Side-chain replacements in a minibinder against Erysipelothrix single-stranded DNA-binding protein

The starting design is a helical minibinder of 70 residues, modelled against the strands and adjoining loops of single-stranded DNA-binding protein from Erysipelothrix. The target sequence may cover only one domain of that protein. All structures here are predicted, and the binding outcomes are computed from them rather than measured.

Target sequence: MNKVIITGTLHGQLVKNEIGEGKSKLLFTIISRNDYPNREGIYENTFINCVAWNETAGFILRNFKSGDSIEAIGSIINETWEKDGVKQYKDRIHIKDVGFVPVKLKSQTE

Starting binder sequence: SSAADAARARRYLEKTRPFLEKQGKLKEAEAFVRQAIAEGMSYDDILDELIRRFFARLGPEELAEVTRLA

Modelled complex:
Amino acid sequence: MNKVIITGTLHGQLVKNEIGEGKSKLLFTIISRNDYPNREGIYENTFINCVAWNETAGFILRNFKSGDSIEAIGSIINETWEKDGVKQYKDRIHIKDVGFVPVKLKSQTE
Amino acid sequence: SSAADAARARRYLEKTRPFLEKQGKLKEAEAFVRQAIAEGMSYDDILDELIRRFFARLGPEELAEVTRLA
């Protein structure tokens, strides 16, 4: 089983990349707060590289913007590409589904 | 274009000034943005670096705000 579940803050310029043959690709980051403090007692954030395709990418673009809380389900994939003739490798989360996170609207201190 | 990216980066820096001043990092962030523009970095890359360098330790509410201002 290769399944990842993430909740965090959506980050990135949410622009769908048309890559030909009717395919589209959305690259973004989910910033998730660590559940442990560092040596200074500070909870840092982990920056999680994500990709969504086609219908999933379209749904994210229509329903989310940078700064929104997001819940996502996907799997870890290895992405490969070439830069100046050299193969590059990066792990990403292939996002299969996303969900809304409830927003508190009753407090001025949010 | 490179000029449009530079303008967006400067606008983002201005919008996030209160957070940078609170940390005492405004001059450092200004210097970074100036150098990044001179090097021809895209707005997307500048934004990502600013968040990683200066906002990575913000709590959820402040982090959401600085990412929303993008």
């Amino acid at each position: 089983m290769n399944k990842v579940i993430i909740t965090g803050t959506l980050h990135g310029q949410l622009v769908k990349n048309e890559i030909g043959e009717g395919k589209s690709k959305l690259l973004f980051t989910i910033i998730s707060r660590n559940d442990y403090p560092n040596r200074e007692g500070i909870y840092e954030n982990t920056f999680i590289n994500c990709v969504a395709w086609n219908e999933t990418a379209g749904f994210i673009l229509r329903n989310f913007k940078s700064g929104d809380s997001i819940e996502a389900i996907g799997s870890i994939i290895n992405e490969t590409w070439e830069k100046d003739g050299v193969k590059q490798y990066k792990d990403r989360i292939h996002i299969k589904d996303v969900g809304f996170v409830p927003v508190k609207l009753k407090s001025q201190t949010e | 274009s490179s000029a449009a990216d530079a303008a967006r980066a400067r606008r983002y820096l201005e919008k996030t000034r209160p957070f940078l001043e609170k940390q005492g990092k405004l001059k450092e962030a200004e210097a970074f943005v100036r150098q990044a523009i001179a090097e021809g970095m895209s707005y997307d890359d500048i934004l990502d670096e600013l968040i990683r360098r200066f906002f990575a330790r913000l709590g959820p509410e402040e982090l959401a705000e600085v990412t929303r201002l993008a």

Target residues are marked as such throughout; all others belong to the binder. On helix 3, Tyr43 and Asp44 rest against target Gln13, which also hydrogen-bonds to Arg8 of helix 1. Leu47, Asp48 and Ile51 meet target His11, while Ile51 and Arg52 lie against target Phe47. The following loop makes backbone hydrogen bonds to target Asn45, and its Arg57 forms salt bridges with target Glu40 and Glu44. Helix 4 sets Pro60, Leu63 and Thr67 against target Arg33, Ile31 and Thr9, respectively.

Each candidate is made from, and compared with, the best design so far, called the reference.

1. If Leu63 to Val and Ala64 to Lys are introduced, binding is predicted to improve. Val63 keeps the contact with target Ile31 and adds target Thr9. Where alanine hardly reached the surface, Lys64 lies against target Thr9 and hydrogen-bonds to target Ser69 and the backbone of target Gly67. Thr67 loses its bond to that backbone, and Arg52 gains one to target Asn49. Either replacement could be responsible, and both enter the reference.

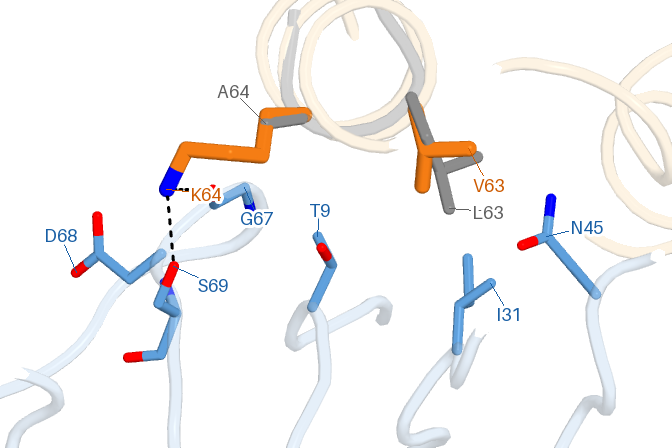
Leu63 to Val and Ala64 to Lys near target Thr9, Ile31, Gly67 and Ser69, with old side chains gray, new ones orange and target residues blue. The close-ups each come from a single predicted structure, whose polar contacts are dashed; the text goes by what most predictions agree on, which may be fewer bonds.

2. The Asp44 to Trp candidate is a keeper, predicted to bind better. Aspartate touched only target Gln13, whereas tryptophan covers target Gly12 as well. Glycine leaves the backbone of this target loop exposed, which probably suits a broad, flat ring. Trp44 is carried forward.

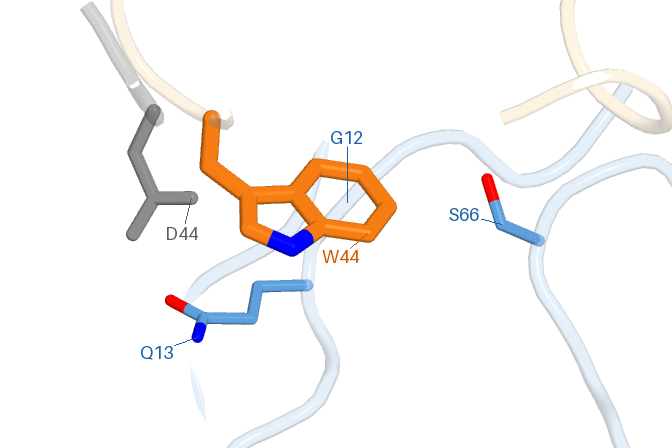
Asp44 to Trp beside target Gly12 and Gln13.

3. The modelled interface after Arg57 to Thr is plausibly as stable as before. Threonine still leans on target Ile42 but gives up the salt bridges to target Glu40 and Glu44, and Arg52 loses a hydrogen bond to target Thr29. The charge pairs seem to add little, as is common where water competes for them. The reference keeps Arg57.

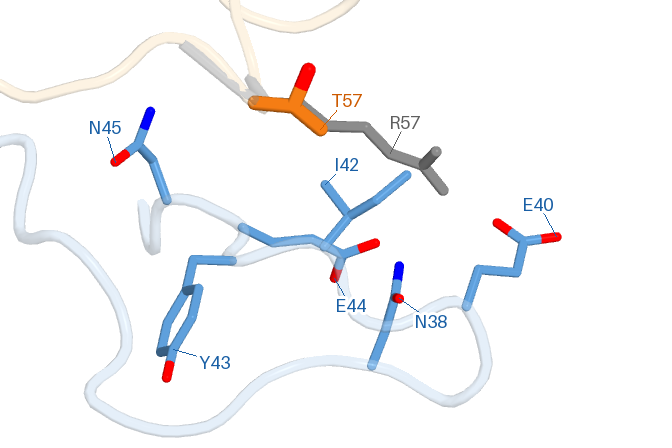
Arg57 to Thr beside target Glu40, Ile42 and Glu44.

4. After Asp48 to Lys and Arg68 to Lys, the binder is expected to hold the target far more loosely than the reference does. Asp48 had hydrogen-bonded to target His11, while Arg68 only grazed target Ser66 and Gly67. The candidate cannot be placed reliably, so its contacts are unknown. Reversing the charge beside the histidine is the likelier cause, though it is not tested alone. Neither replacement is kept.

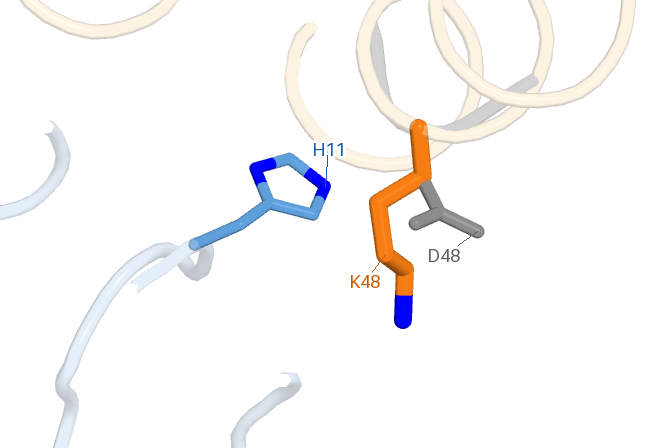
Asp48 to Lys near target His11, with the candidate laid onto the reference pose.

5. As a result of Lys64 to Arg, predicted affinity is neither gained nor lost. Arginine stays against target Thr9 but lacks lysine's hydrogen bond to target Ser69, and the bond from Arg52 to target Thr29 also goes. Neither bond appears essential with another long, positive side chain at this position. Lys64 stays.

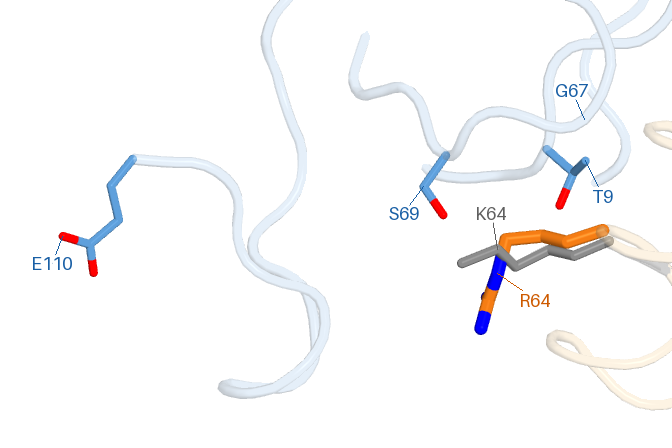
Lys64 to Arg near target Thr9, Gly67 and Ser69.

6. If Ala56 to Val is introduced, computed binding improves. This loop residue keeps its backbone hydrogen bonds to target Asn45, while its packing shifts from target Phe47 to target Glu44. The backbone of Phe55 gains a bond to target Asn45, and Arg68 settles against target Gly67. The branched side chain may help seat the loop along the target strand. Val56 joins the reference.

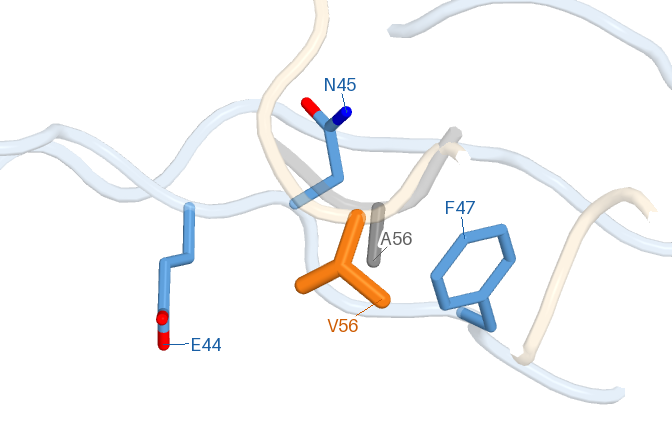
Ala56 to Val beside target Glu44, Asn45 and Phe47.

7. The candidate with Val56 to Ala and Val63 to Leu is one to drop, predicted to bind worse. Both positions revert to their starting residues: Ala56 trades target Glu44 for target Phe47, and Leu63 touches target Ile31 but no longer target Thr9. Hydrogen bonds from Phe55 to target Asn45 and from Arg52 to target Thr29 and Asn49 disappear. Losing Val56 could suffice to explain this, so the separate value of Val63 remains uncertain.

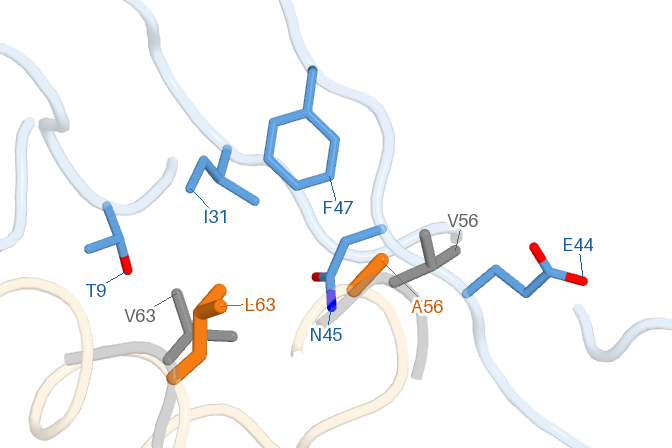
Val56 to Ala and Val63 to Leu with target Thr9, Ile31, Glu44, Asn45 and Phe47.

8. The interface after Lys64 to Thr and Thr67 to Tyr is predicted to be far less stable. In the reference, Lys64 bonds to target Ser69, and Thr67 fits against target Thr9 and His11 with a backbone bond to target Ser66. No dependable arrangement emerges for the candidate. Tyrosine may be too bulky here, threonine may be too short at position 64, or both. The reference stands.

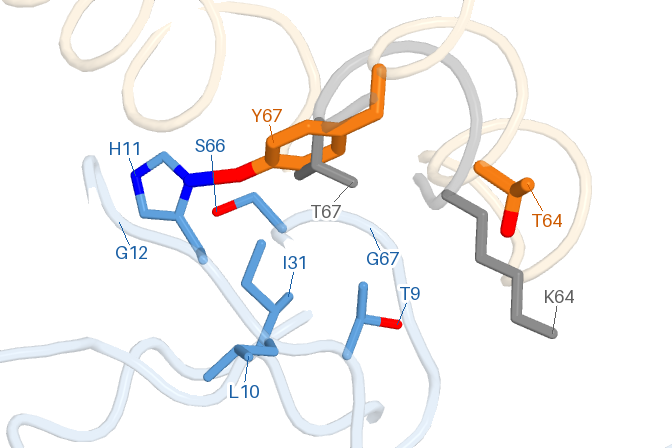
Lys64 to Thr and Thr67 to Tyr near target Thr9, His11, Ser66 and Gly67.

9. After Leu58 to Tyr and Lys64 to Tyr, the binder's predicted grip is far looser than that of the reference. Leu58 had bonded to target Asn45 through its backbone, and Lys64 to target Ser69. The new complex is too uncertain to read. Large rings might crowd either the loop or helix 4, and both replacements are discarded.

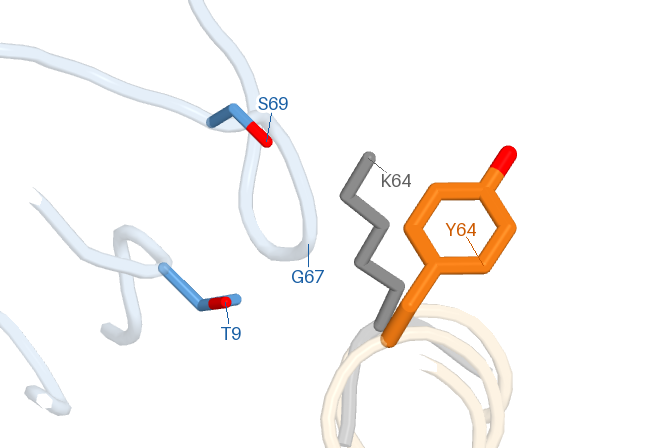
Lys64 to Tyr near target Thr9, Gly67 and Ser69.

10. As a result of Val56 to Thr and Arg57 to Ala, computed affinity falls. Thr56 retains the backbone bonds to target Asn45 but leaves target Glu44, and Phe55 loses its bond to target Asn45. Ala57 forfeits the salt bridges and only brushes target Ile42. Since threonine at position 57 kept that packing and was tolerated, packing may matter more than charge there, although Thr56 could also explain the decline. Neither is retained.

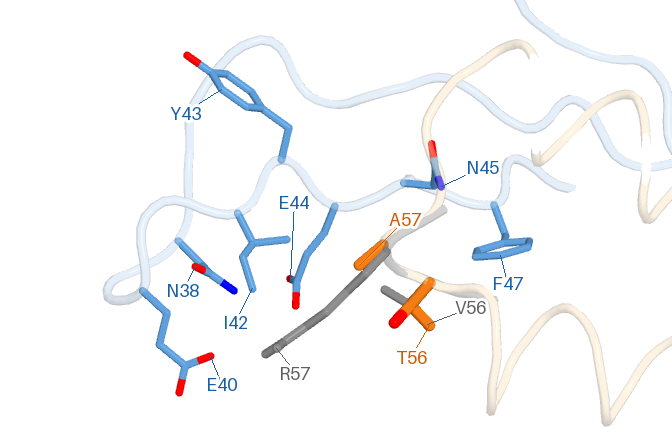
Val56 to Thr and Arg57 to Ala near target Glu40, Ile42, Glu44 and Asn45.

11. If Leu47 to Arg is introduced, binding is expected to weaken. Leucine rested on target His11, whereas arginine finds no lasting partner, and Thr67 slips off target Thr9. A compact nonpolar side chain probably suits this part of helix 3 better than a flexible, charged one. Leu47 stays.

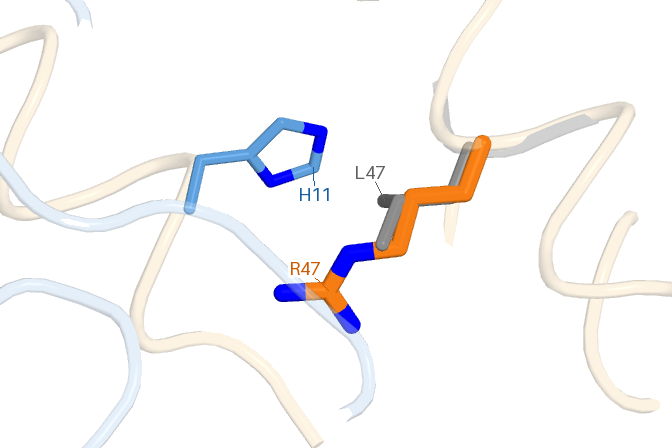
Leu47 to Arg beside target His11.

12. The candidate with Trp44 to Phe and Val56 to Ala is dropped, as its modelled binding is worse. Phe44 still covers target Gly12 and Gln13 and also reaches target His11. Ala56 again moves from target Glu44 to target Phe47, and Phe55 again loses its bond to target Asn45. The repeated pattern points toward position 56 and leaves open whether phenylalanine could stand in for tryptophan.

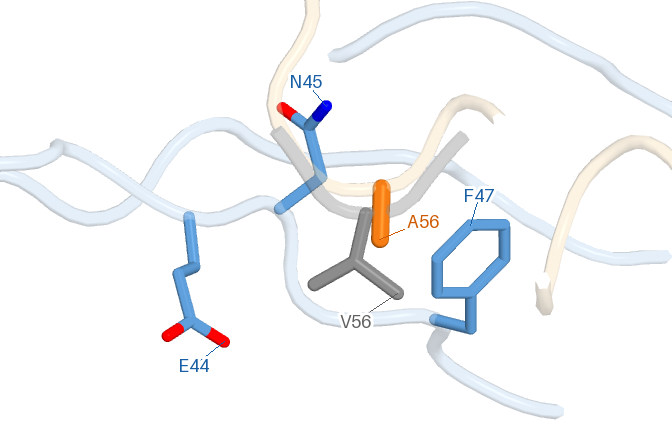
Val56 to Ala beside target Glu44, Asn45 and Phe47.

13. The interface after Leu58 to Lys and Val63 to Glu is computed to be much less stable. Leu58 had made a backbone bond to target Asn45, and Val63 had nestled against target Thr9 and Ile31. The candidate has no trustworthy placement. Burying a carboxylate against isoleucine would probably be costly, but losing the loop leucine may matter too. The reference is unchanged.

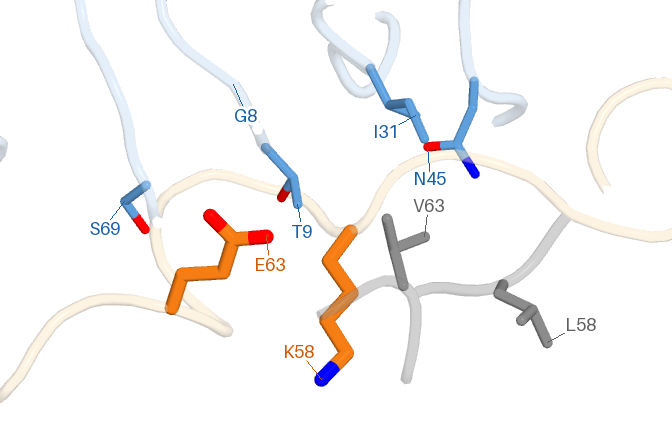
Leu58 to Lys and Val63 to Glu near target Thr9, Ile31 and Asn45, laid onto the reference pose.

14. After Val56 to Ser and Thr67 to Ile, the binder is predicted to hold on about as tightly as the reference. Ser56 keeps the backbone bonds to target Asn45 and touches target Phe47 instead of target Glu44, while Phe55 loses its bond. Ile67 lies against target His11, Ser66 and Gly67, giving up target Thr9 and the backbone bond to target Ser66. Trp44 gains contact with target His11 as Ile51 loses it, and Arg57 adds packing against target Glu44. A gain at position 67 may offset a loss at 56, or both may be neutral. Neither is adopted.

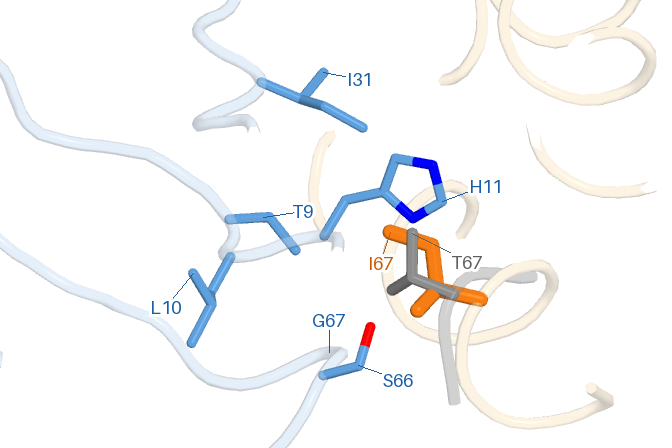
Thr67 to Ile near target Thr9, His11, Ser66 and Gly67.

15. As a result of Ile51 to Gln and Leu58 to Glu, predicted affinity drops sharply. Ile51 had spanned the rings of target His11 and Phe47, and the Leu58 backbone had bonded to target Asn45. Where the candidate sits is unresolved. Making both nonpolar residues polar could disturb the interface or the binder's own fold. Both replacements are set aside.

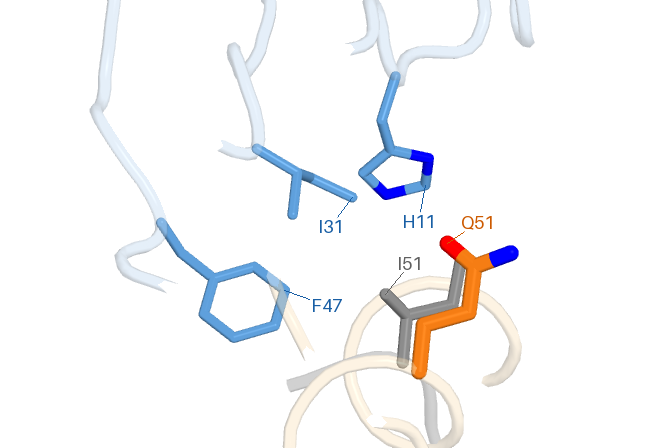
Ile51 to Gln near target His11, Ile31 and Phe47, laid onto the reference pose.

16. If Gly59 to Arg and Thr67 to Val are introduced, modelled binding improves. Val67, like isoleucine earlier, gives up target Thr9 and the backbone bond to target Ser66, and fits against target His11, Ser66 and Gly67. Ile51 loses touch with target His11. Gly59 scarcely met target Arg33, and Arg59 now brings a like charge close to it, which does not explain a gain. Nonpolar packing at position 67 is a plausible reason, but it is not isolated. Both replacements enter the reference.

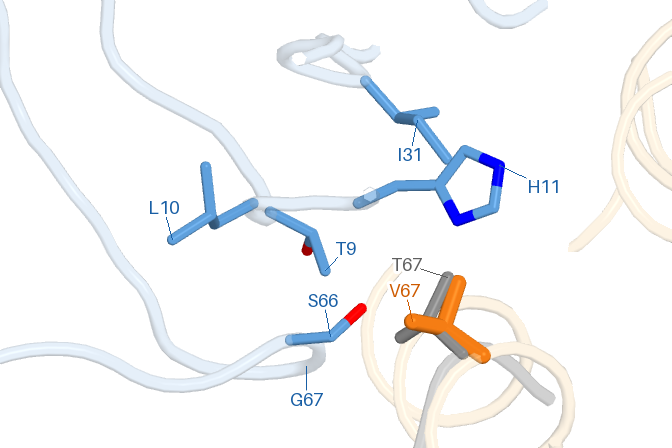
Thr67 to Val near target Thr9, His11, Ser66 and Gly67.

17. The candidate with Trp44 to Thr and Lys64 to Asn is one to drop, expected to bind worse. Thr44 leaves target Gly12 and only skims target Gln13. Asn64 keeps lysine's hydrogen bonds to target Gly67 and Ser69 and adds one to target Thr9, which Val67 now touches too. Arg52 loses its bonds to target Thr29 and Asn49, and Val56 shifts from target Glu44 to target Asn45. The added contacts apparently cannot make up for losses that include the tryptophan ring.

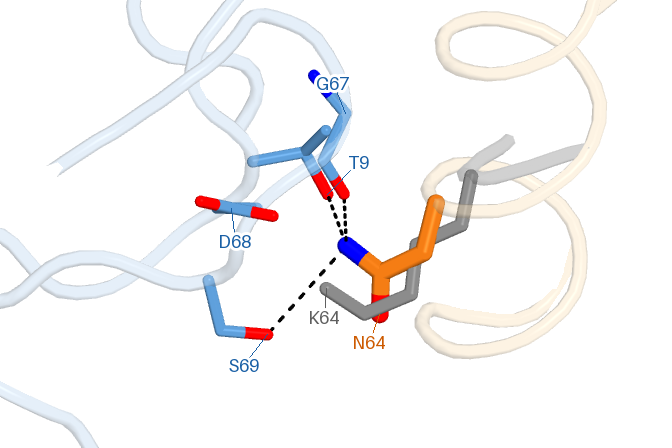
Lys64 to Asn near target Thr9, Gly67 and Ser69.

18. The interface after Arg52 to Ala and Leu58 to Phe is predicted to be far less stable. Arg52 had lain along target Phe47 and hydrogen-bonded to target Thr29 and Asn49, whereas alanine hardly reaches the ring. Phe58 preserves the backbone bond to target Asn45, and Ile51 regains target His11. The lost contacts implicate position 52, although every candidate that replaces Leu58 fares very poorly. Neither replacement is kept.

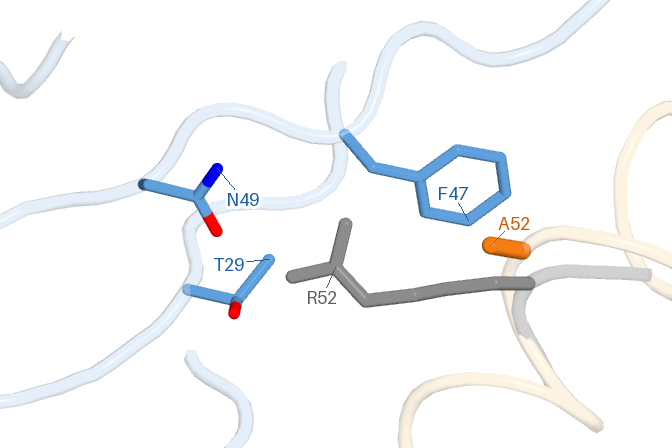
Arg52 to Ala beside target Thr29, Phe47 and Asn49.

19. After Leu47 to Lys and Arg68 to His, the binder is expected to hold the target more loosely than the reference does. Leu47 by now only grazes target His11, and lysine makes no persistent contact. Arg68 had rested on target Gly67 and bonded to its backbone, while the shorter histidine merely brushes target Ser66. Lost reach may contribute, as may a positive charge at position 47, already unfavorable with arginine. The reference stands.

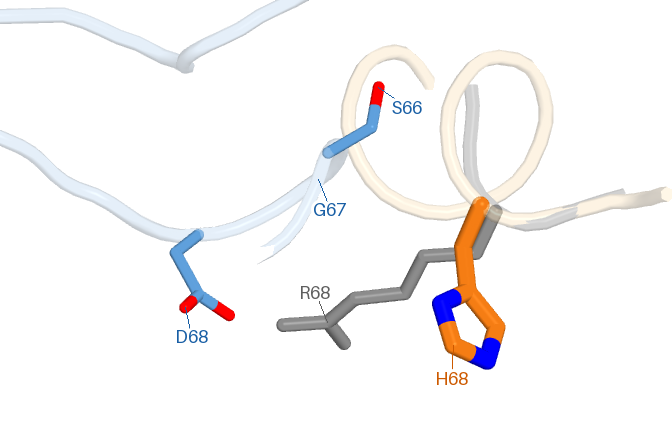
Arg68 to His near target Ser66, Gly67 and Asp68.

The best design overall is candidate 16, with a confidently modelled interface and far better predicted binding than the start. It carries Asp44 to Trp, Ala56 to Val, Gly59 to Arg, Leu63 to Val, Ala64 to Lys and Thr67 to Val.

Final binder sequence: SSAADAARARRYLEKTRPFLEKQGKLKEAEAFVRQAIAEGMSYWDILDELIRRFFVRLRPEEVKEVVRLA

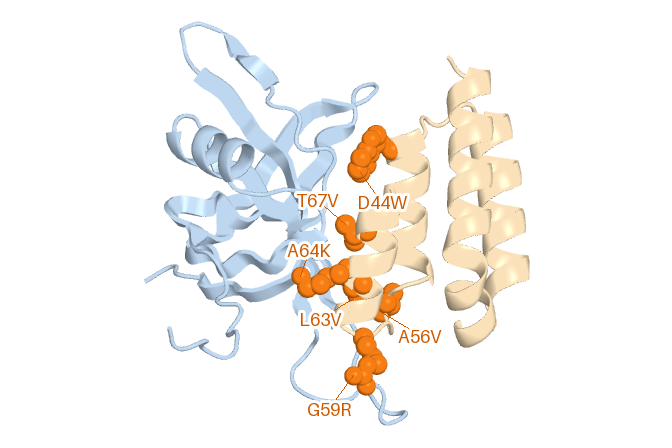
The final complex, with the target pale blue, the binder pale orange and side chains that differ from the start as orange spheres.

The predictions favor an interface carried by helix 3, the following loop and helix 4. The clearest preferences, each tested alone, are a broad tryptophan ring at position 44 over target Gly12 and Gln13, and valine at 56, where the loop backbone bonds to target Asn45. Paired replacements suggest keeping Asp48 as a hydrogen-bond partner for target His11, nonpolar Ile51 on target Phe47, and the long Arg52 reaching target Thr29 and Asn49. Position 57 accepts arginine or threonine, both of which contact target Ile42.

On helix 4, the favored combination has small nonpolar side chains at 63, against target Thr9 and Ile31, and at 67, against target His11, Ser66 and Gly67. It also has lysine or arginine at 64 and arginine at 68, near target Gly67. Arg59 is accommodated, with no separate evidence of benefit.

The predictions disfavor a positive charge at position 47 and a return to alanine at 56. With less certainty about the individual cause, they also argue against lysine at 48, a polar residue at 51, a charge at 63, aromatic rings at 64 or 67, small side chains at 44 or 52, and replacing Leu58.